# Nanobody substitutions against a bacterial LAGLIDADG domain protein

The site on this target, a bacterial homing endonuclease LAGLIDADG domain-containing protein, mixes aromatic and aliphatic side chains with lysines and arginines. A binder has to cover the nonpolar surface while accommodating the positive charges around it. The design here is a nanobody, with residues numbered sequentially along each chain. All structures and effects on binding are computed predictions, and none is measured.

Target sequence: MLLRGYKFTVGMCLADSEKIRIVAKLTDDIGDVLPYLNATFRGCVYNHNEQVLTLKKDGRQITFRPKEIAITKLENENKARKILDWLKNLINKTYDNRENIKPKLDSWLILTPLSLSGSLPGEGL

Starting nanobody: EVQLVESGGGLVQAGGSLRLSCAASGFTVSEYMMTWYRQAPGKEREWVAAIPIKIPPIYADSVKGRFTISRDNSKNTVYLQMNSLKPEDTAVYYCNVDIFDDDDGGGEYWGQGTQVTVSS

Folding the sequences together gives this model.
Amino acid sequence: MLLRGYKFTVGMCLADSEKIRIVAKLTDDIGDVLPYLNATFRGCVYNHNEQVLTLKKDGRQITFRPKEIAITKLENENKARKILDWLKNLINKTYDNRENIKPKLDSWLILTPLSLSGSLPGEGL
Amino acid sequence: EVQLVESGGGLVQAGGSLRLSCAASGFTVSEYMMTWYRQAPGKEREWVAAIPIKIPPIYADSVKGRFTISRDNSKNTVYLQMNSLKPEDTAVYYCNVDIFDDDDGGGEYWGQGTQVTVSS
Repeated sequence: MLLRGYKFTVGMCLADSEKIRIVAKLTDDIGDVLPYLNATFRGCVYNHNEQVLTLKKDGRQITFRPKEIAITKLENENKARKILDWLKNLINKTYDNRENIKPKLDSWLILTPLSLSGSLPGEGL
Repeated sequence: EVQLVESGGGLVQAGGSLRLSCAASGFTVSEYMMTWYRQAPGKEREWVAAIPIKIPPIYADSVKGRFTISRDNSKNTVYLQMNSLKPEDTAVYYCNVDIFDDDDGGGEYWGQGTQVTVSS
């Protein structure tokens, strides 16, 4: 198990005072998993140079860094915990499966020109 | 409601072929990585193949060259074409997806499975 836990702090969304945002500090470094997460979802943008993965889905943004996950536009803390617990399970599952994906992902990165945004190809721009 | 329904399993002679289907509802298969697993009696569930979003399909070494995963976005369905089947391919085959779910914060979903039996 790569990621064992997290603790988060709550702030207000700047654009919507009825929503919250959270910043979760992670117990473990997830930086090496981020390229694999980028391969699993359509709405991801990965900046390889900064090790930042951004997932945008249904008006919500989730930002992943090696030791941090930030989530915007949350209804409450219970929703934050559900999302973070799901992300923890996904991160750990993705880490466990990396040996199956790594050869293809590494080949893809080598053959793909360096992106200005750090995105992997596979989105049809 | 997210649902995955596998079909296409059956009894087949060694060397034969089968095509499994995973019909999805409640989400769009082109937006998520879809994975096939299998489980033989008394064994742990084994990863078989995946069709990711941004890279080509990937396969377990034991099935590489014999199995092909594909998706048909118009039918919201994922397929596993299994050729040159062997008795050791006998298992219940499951499709799987991990989805961002606004209602529950995300979920892991499995189909009911479809039995594949390869006789010698």

At the start, the nanobody's CDR1 lies against target T40, F41 and R42. CDR2 hydrogen-bonds to target N38, A39 and C44 and covers the helical stretch from I101 to W108. The acidic CDR3 pairs with target R60 and K93, and its F100 sits against target I62, I83 and W86. Each variant is built on the running best and compared with it. All substitutions are in the nanobody.

## D104->T

D104->T leaves predicted affinity about the same. This CDR3 aspartate only grazes target K79 and K82, and threonine keeps a marginal contact with K82. The aspartate forms no salt bridge with either lysine, which may be why its charge is dispensable. The starting design remains the running best.

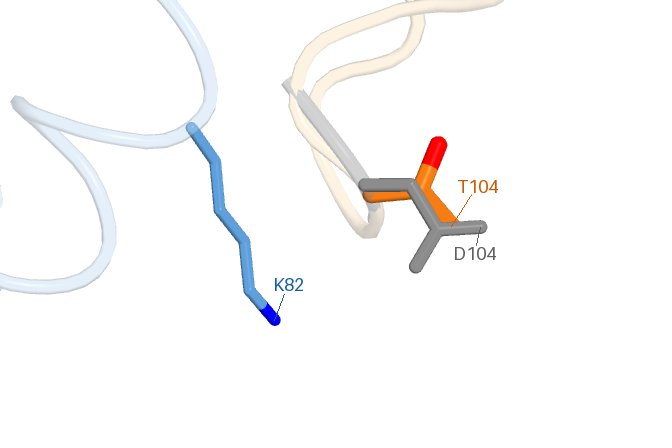
D104->T beside target K82, with the old side chain in gray, the new one in orange and target residues in blue. In every panel, a dashed line is a polar contact in that particular model; some don't hold up in repeat predictions, and the text doesn't count them.

## G106->D

G106->D is expected to hurt binding. The CDR3 glycine barely reaches target W86, whereas the aspartate makes a backbone hydrogen bond to it. That gain does not explain the result. One possibility is that the loop relies on glycine's conformational freedom here. Glycine stays.

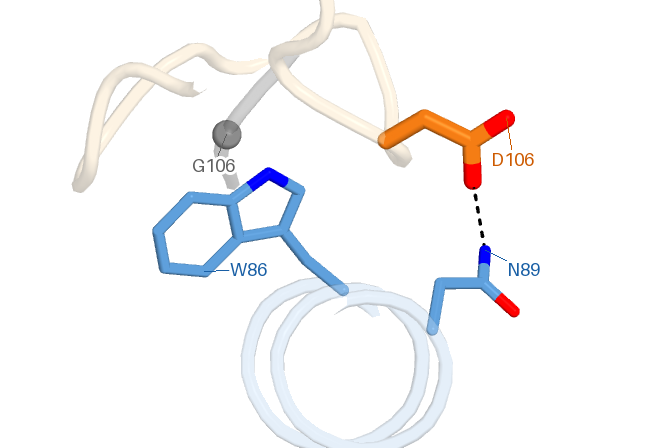
G106->D with target W86 and N89, the old binder overlaid on the new pose.

## I58->Y/F100->I

Predicted affinity rises with I58->Y/F100->I. In CDR2, the tyrosine keeps the isoleucine's contacts with target I101 and K104 and also reaches N100. In CDR3, the smaller, branched isoleucine still lies against target K57 and W86 but trades I62 and I83 for F41 and L55.

The neighboring charges rearrange too. Nanobody D101 gains a salt bridge with target R60, while D102 gives up its bridge to R60 and moves away from the like charge of target D58. A better fit for CDR3 is plausible, although this variant cannot apportion credit between the substitutions. Both are carried forward in the new running best.

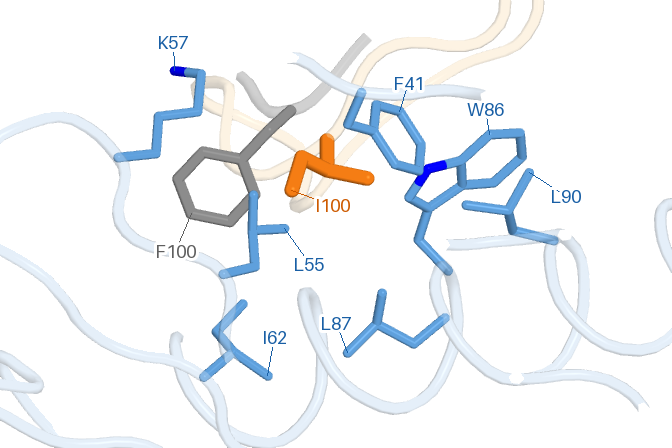
F100->I among target F41, L55, K57, I62, W86, L87 and L90.

## D102->Y

With D102->Y, no appreciable change in affinity is predicted. The CDR3 aspartate makes a backbone hydrogen bond to target K79, while the tyrosine instead rests against R60, I62 and L74. Salt bridges appear from nanobody E31 to target K57 and from nanobody D103 to target K79, but nanobody I53, K54 and D98 each lose some packing. Gains and losses may simply cancel, and D102 is retained.

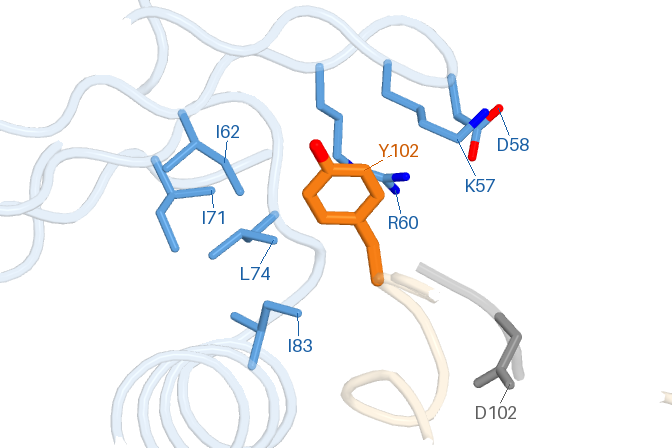
D102->Y near target R60, I62 and L74, with the old binder superimposed on the new pose.

## D101->A

D101->A is predicted to destabilize the complex severely. In the running best, this CDR3 aspartate lies against target R60 and forms salt bridges with R60 and K79. Alanine has neither the charge nor the reach, and makes no steady contact. Nanobody D102 also ends up near target D58 again, and nanobody I99 loses its backbone hydrogen bond to target W86. The carboxylate appears to hold the loop in place, so it stays.

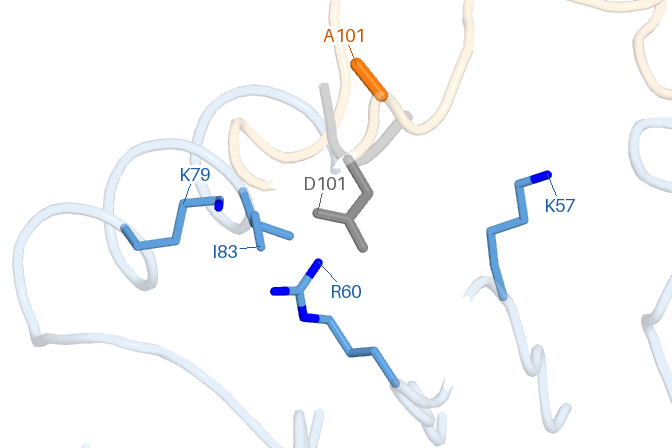
D101->A with target K57, R60, K79 and I83.

## Y32->H/G105->R

Predicted affinity falls with Y32->H/G105->R. The CDR1 tyrosine rests on target F41, a contact that the smaller, more polar histidine does not maintain. The backbone hydrogen bonds from nanobody E31 to target R42 and from nanobody M33 to target T40 also disappear.

In CDR3, G105 skims target K79, K82, I83 and W86, whereas arginine finds no steady partner, perhaps because the lysines repel it. Either substitution could be responsible, and neither is kept.

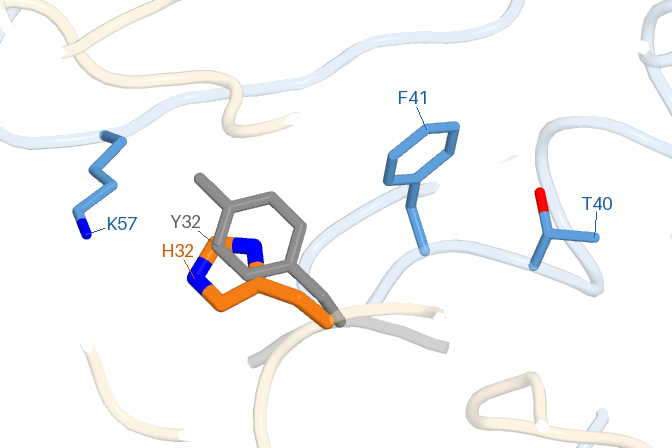
Y32->H beside target T40, F41 and K57.

## I53->P/G106->R

I53->P/G106->R is expected to hurt. Proline in CDR2 keeps the isoleucine's packing against target T40, F41 and R42 and adds A39, but the backbone hydrogen bond to A39 is gone. Proline has no amide hydrogen to donate and restricts the backbone, either of which could account for losing that bond. Arginine at CDR3 position 106, like the glycine, only brushes target W86, and it brings positive charge to a basic site. The effects cannot be separated, and the running best stands.

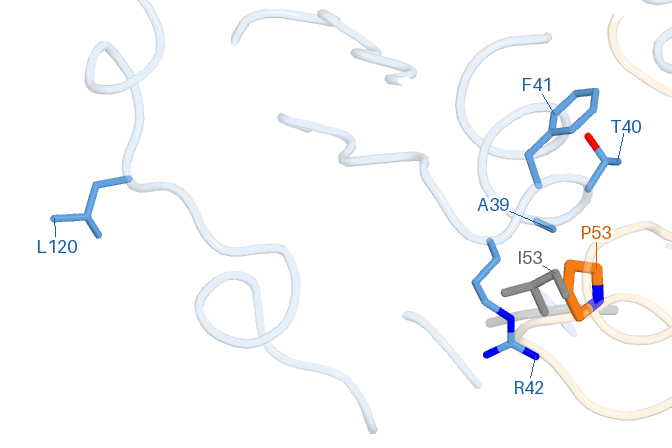
I53->P against target A39, T40, F41 and R42.

## I99->F

I99->F is predicted to destabilize the complex. The CDR3 isoleucine makes a backbone hydrogen bond to target W86, while phenylalanine leaves only a glancing contact. Farther away, nanobody E31, M33 and I53 lose their backbone pairing with target R42, T40 and A39, respectively. This suggests that the larger ring shifts the way the whole nanobody sits. Isoleucine is retained.

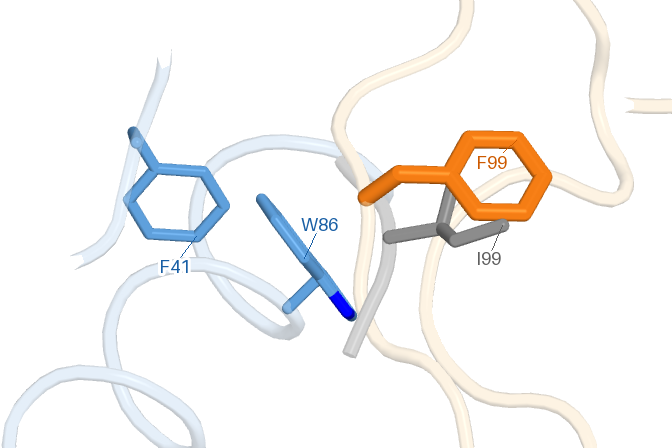
I99->F near target F41 and W86.

## Y58->I

Y58->I, which restores the original CDR2 residue, is expected to help. Isoleucine gives up the tyrosine's contact with target N100 and keeps I101 and K104. Nanobody P52 and I53 now settle against target A39, and nanobody I55 against target L105, although some packing on target T40 and N38 is lost. The smaller side chain may let CDR2 seat more comfortably.

This becomes the running best. It differs from the start only by F100->I, so the earlier predicted gain can now be assigned to that substitution.

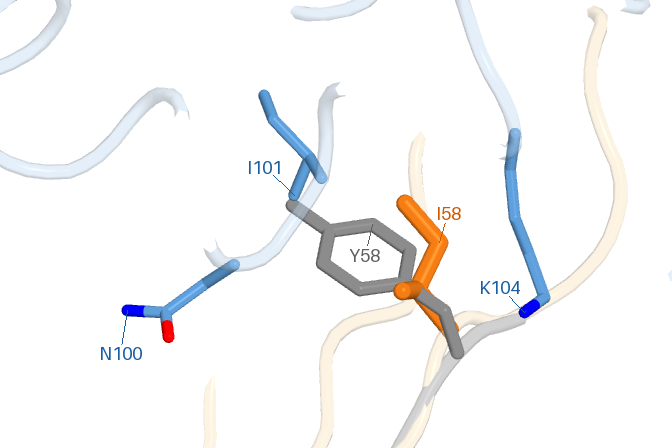
Y58->I alongside target N100, I101 and K104.

## S30->W/D101->Q

Predicted affinity falls sharply with S30->W/D101->Q. In CDR1, the serine's hydrogen bond to target R42 gives way to a backbone hydrogen bond from the tryptophan. In CDR3, neutral glutamine loses the salt bridges to target R60 and K79 and makes no steady contact, despite being polar and long enough to reach. The resemblance to D101->A points to the missing charge, though the tryptophan may contribute. Both substitutions are dropped.

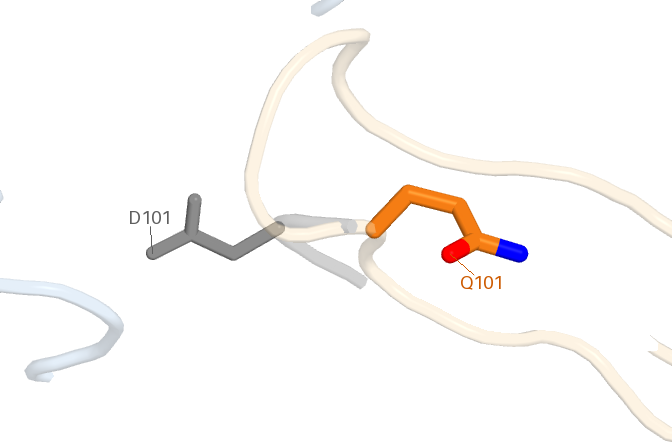
D101->Q with the old binder overlaid on the new pose and no target residue close enough to draw.

## N96->E/G106->M

N96->E/G106->M is expected to hurt considerably. At the base of CDR3, glutamate turns the asparagine's hydrogen bond with target K93 into a salt bridge. Methionine extends the glycine's faint contact with target W86 into packing on K82, I83 and W86.

These local contacts look favorable and do not explain the outcome. Elsewhere, however, nanobody D101 no longer lies against target R60 and approaches the like charge of D58, while nanobody P52 and I53 lose their packing on target A39. The new contacts may come at the price of displacing more useful ones. The running best is unchanged.

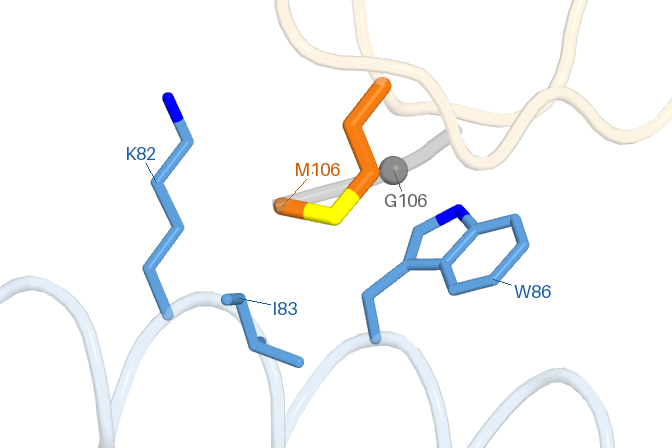
G106->M against target K82, I83 and W86.

## Y32->M/P56->Q

Y32->M/P56->Q is predicted to destabilize the complex. Methionine preserves the CDR1 contact with target F41, and neither proline nor glutamine at CDR2 position 56 touches the target steadily. The visible losses are indirect: nanobody I53 stops packing on target A39, and nanobody I55 on target L105. Proline may help shape CDR2, or methionine may be a poor stand-in for an aromatic ring. Neither substitution is adopted.

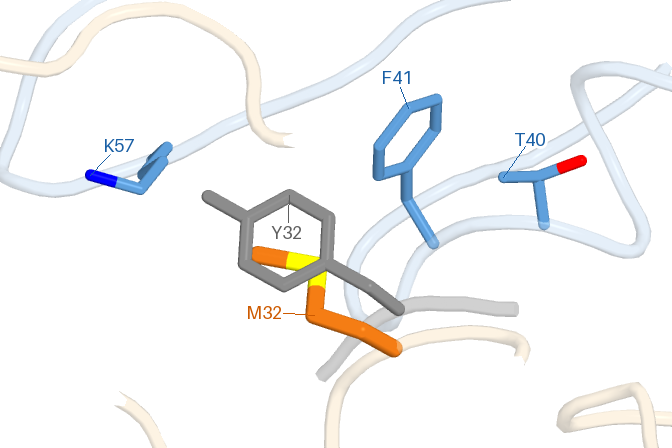
Y32->M with target T40, F41 and K57.

## P56->I/G106->D

A large fall in affinity is predicted for P56->I/G106->D. Isoleucine in CDR2 reaches target K104, where proline has no steady contact. Aspartate in CDR3 replaces the glycine's light touch on target W86 with a salt bridge to K79. Meanwhile, nanobody I99 loses its backbone hydrogen bond to target W86, nanobody I100 leaves target L87 and gains W86, and nanobody D102 nears target D58.

Replacing a proline and a glycine may disturb both loops. G106->D is also unfavorable alone on the starting design, but its share here is unknown. The variant is set aside.

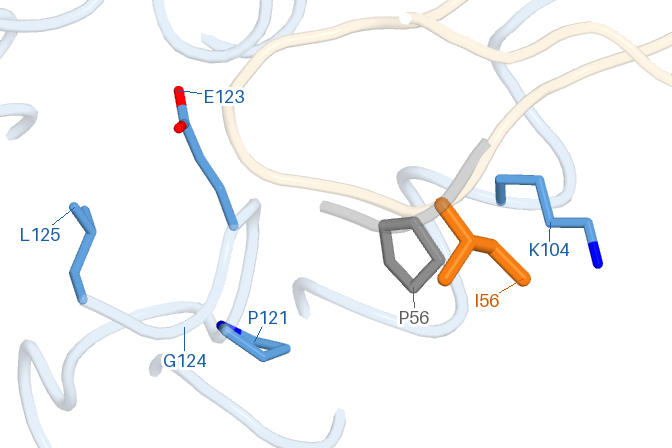
P56->I near target K104 and the stretch containing P121, E123, G124 and L125.

## Y32->S/G106->V

Y32->S/G106->V is expected to hurt. Serine still contacts target F41 from CDR1, though it offers much less surface than tyrosine. Valine in CDR3 lies against target I83 and W86, going beyond the glycine's marginal contact. However, nanobody E31 loses packing on target R42, and nanobody D98 on target K93. Filling the space at position 106 again brings no net predicted benefit, although the serine confounds the comparison. Tyrosine and glycine remain.

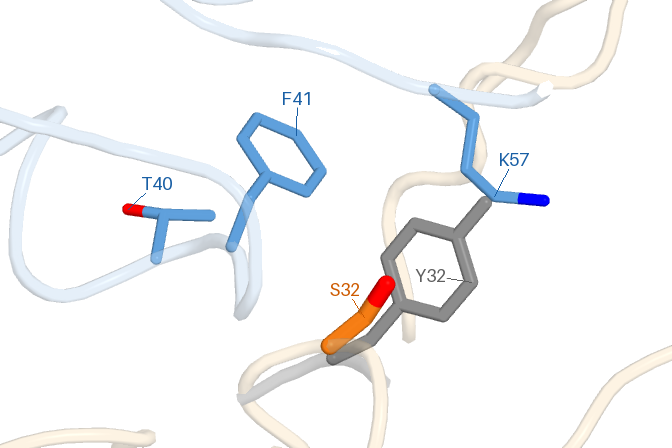
Y32->S next to target T40, F41 and K57.

## D104->Y

Predicted affinity falls steeply with D104->Y. The CDR3 aspartate barely reaches target K82, and tyrosine only skims K79 and K82. Nanobody E31, I53 and D98 lose packing on target R42, A39 and W86, respectively, while nanobody I100 and D103 gain contacts. These shifts do not clearly explain so large an effect. Since threonine is tolerated here in the starting design, bulk is a likelier cause than lost charge. The substitution is not kept.

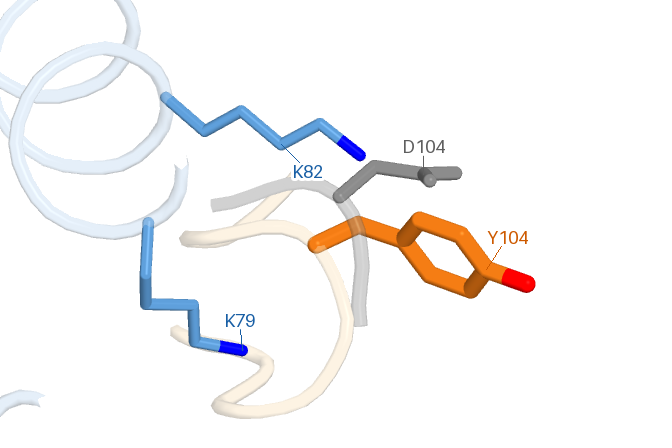
D104->Y beside target K79 and K82.

## The resulting design and what the target asks of a binder

The best design overall comes from the Y58->I reversion and carries F100->I as its only change from the start. Its predicted binding is far better than the starting nanobody's, with moderate confidence in the modelled interface.

Final nanobody: EVQLVESGGGLVQAGGSLRLSCAASGFTVSEYMMTWYRQAPGKEREWVAAIPIKIPPIYADSVKGRFTISRDNSKNTVYLQMNSLKPEDTAVYYCNVDIIDDDDGGGEYWGQGTQVTVSS

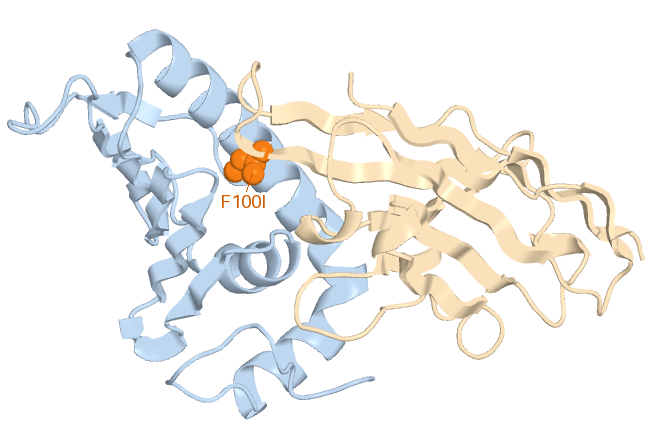
The final complex, with the target in pale blue, the nanobody in pale orange and the side chain that differs from the start as orange spheres.

The predictions favor a CDR3 that places a branched aliphatic side chain next to an acidic one. Nanobody I100 fits against target F41, L55 and L87, and D101 pairs with target R60 and K79, the charge interaction with the strongest support. Isoleucine is preferred to phenylalanine at position 99, where it keeps a backbone hydrogen bond to target W86. Nanobody N96, D98 and E108 engage target K93, though their individual contributions are not isolated.

CDR1 and CDR2 supply backbone pairing with target A39, T40 and R42 through nanobody I53, M33 and E31. The favored design also rests nanobody Y32 on target F41 and covers the target's I101 to W108 stretch with nanobody I55 and I58, with isoleucine preferred to tyrosine at 58. The case for keeping nanobody Y32, I53, P56 and G105 rests only on paired substitutions.

The predictions argue against neutralizing nanobody D101, putting a bulky ring at 104 or replacing G106, while position 102 tolerates tyrosine. Acidic CDR3 side chains are best kept clear of target D58, and an added contact appears to be worth little if it disturbs the backbone pairing or the seating of CDR3.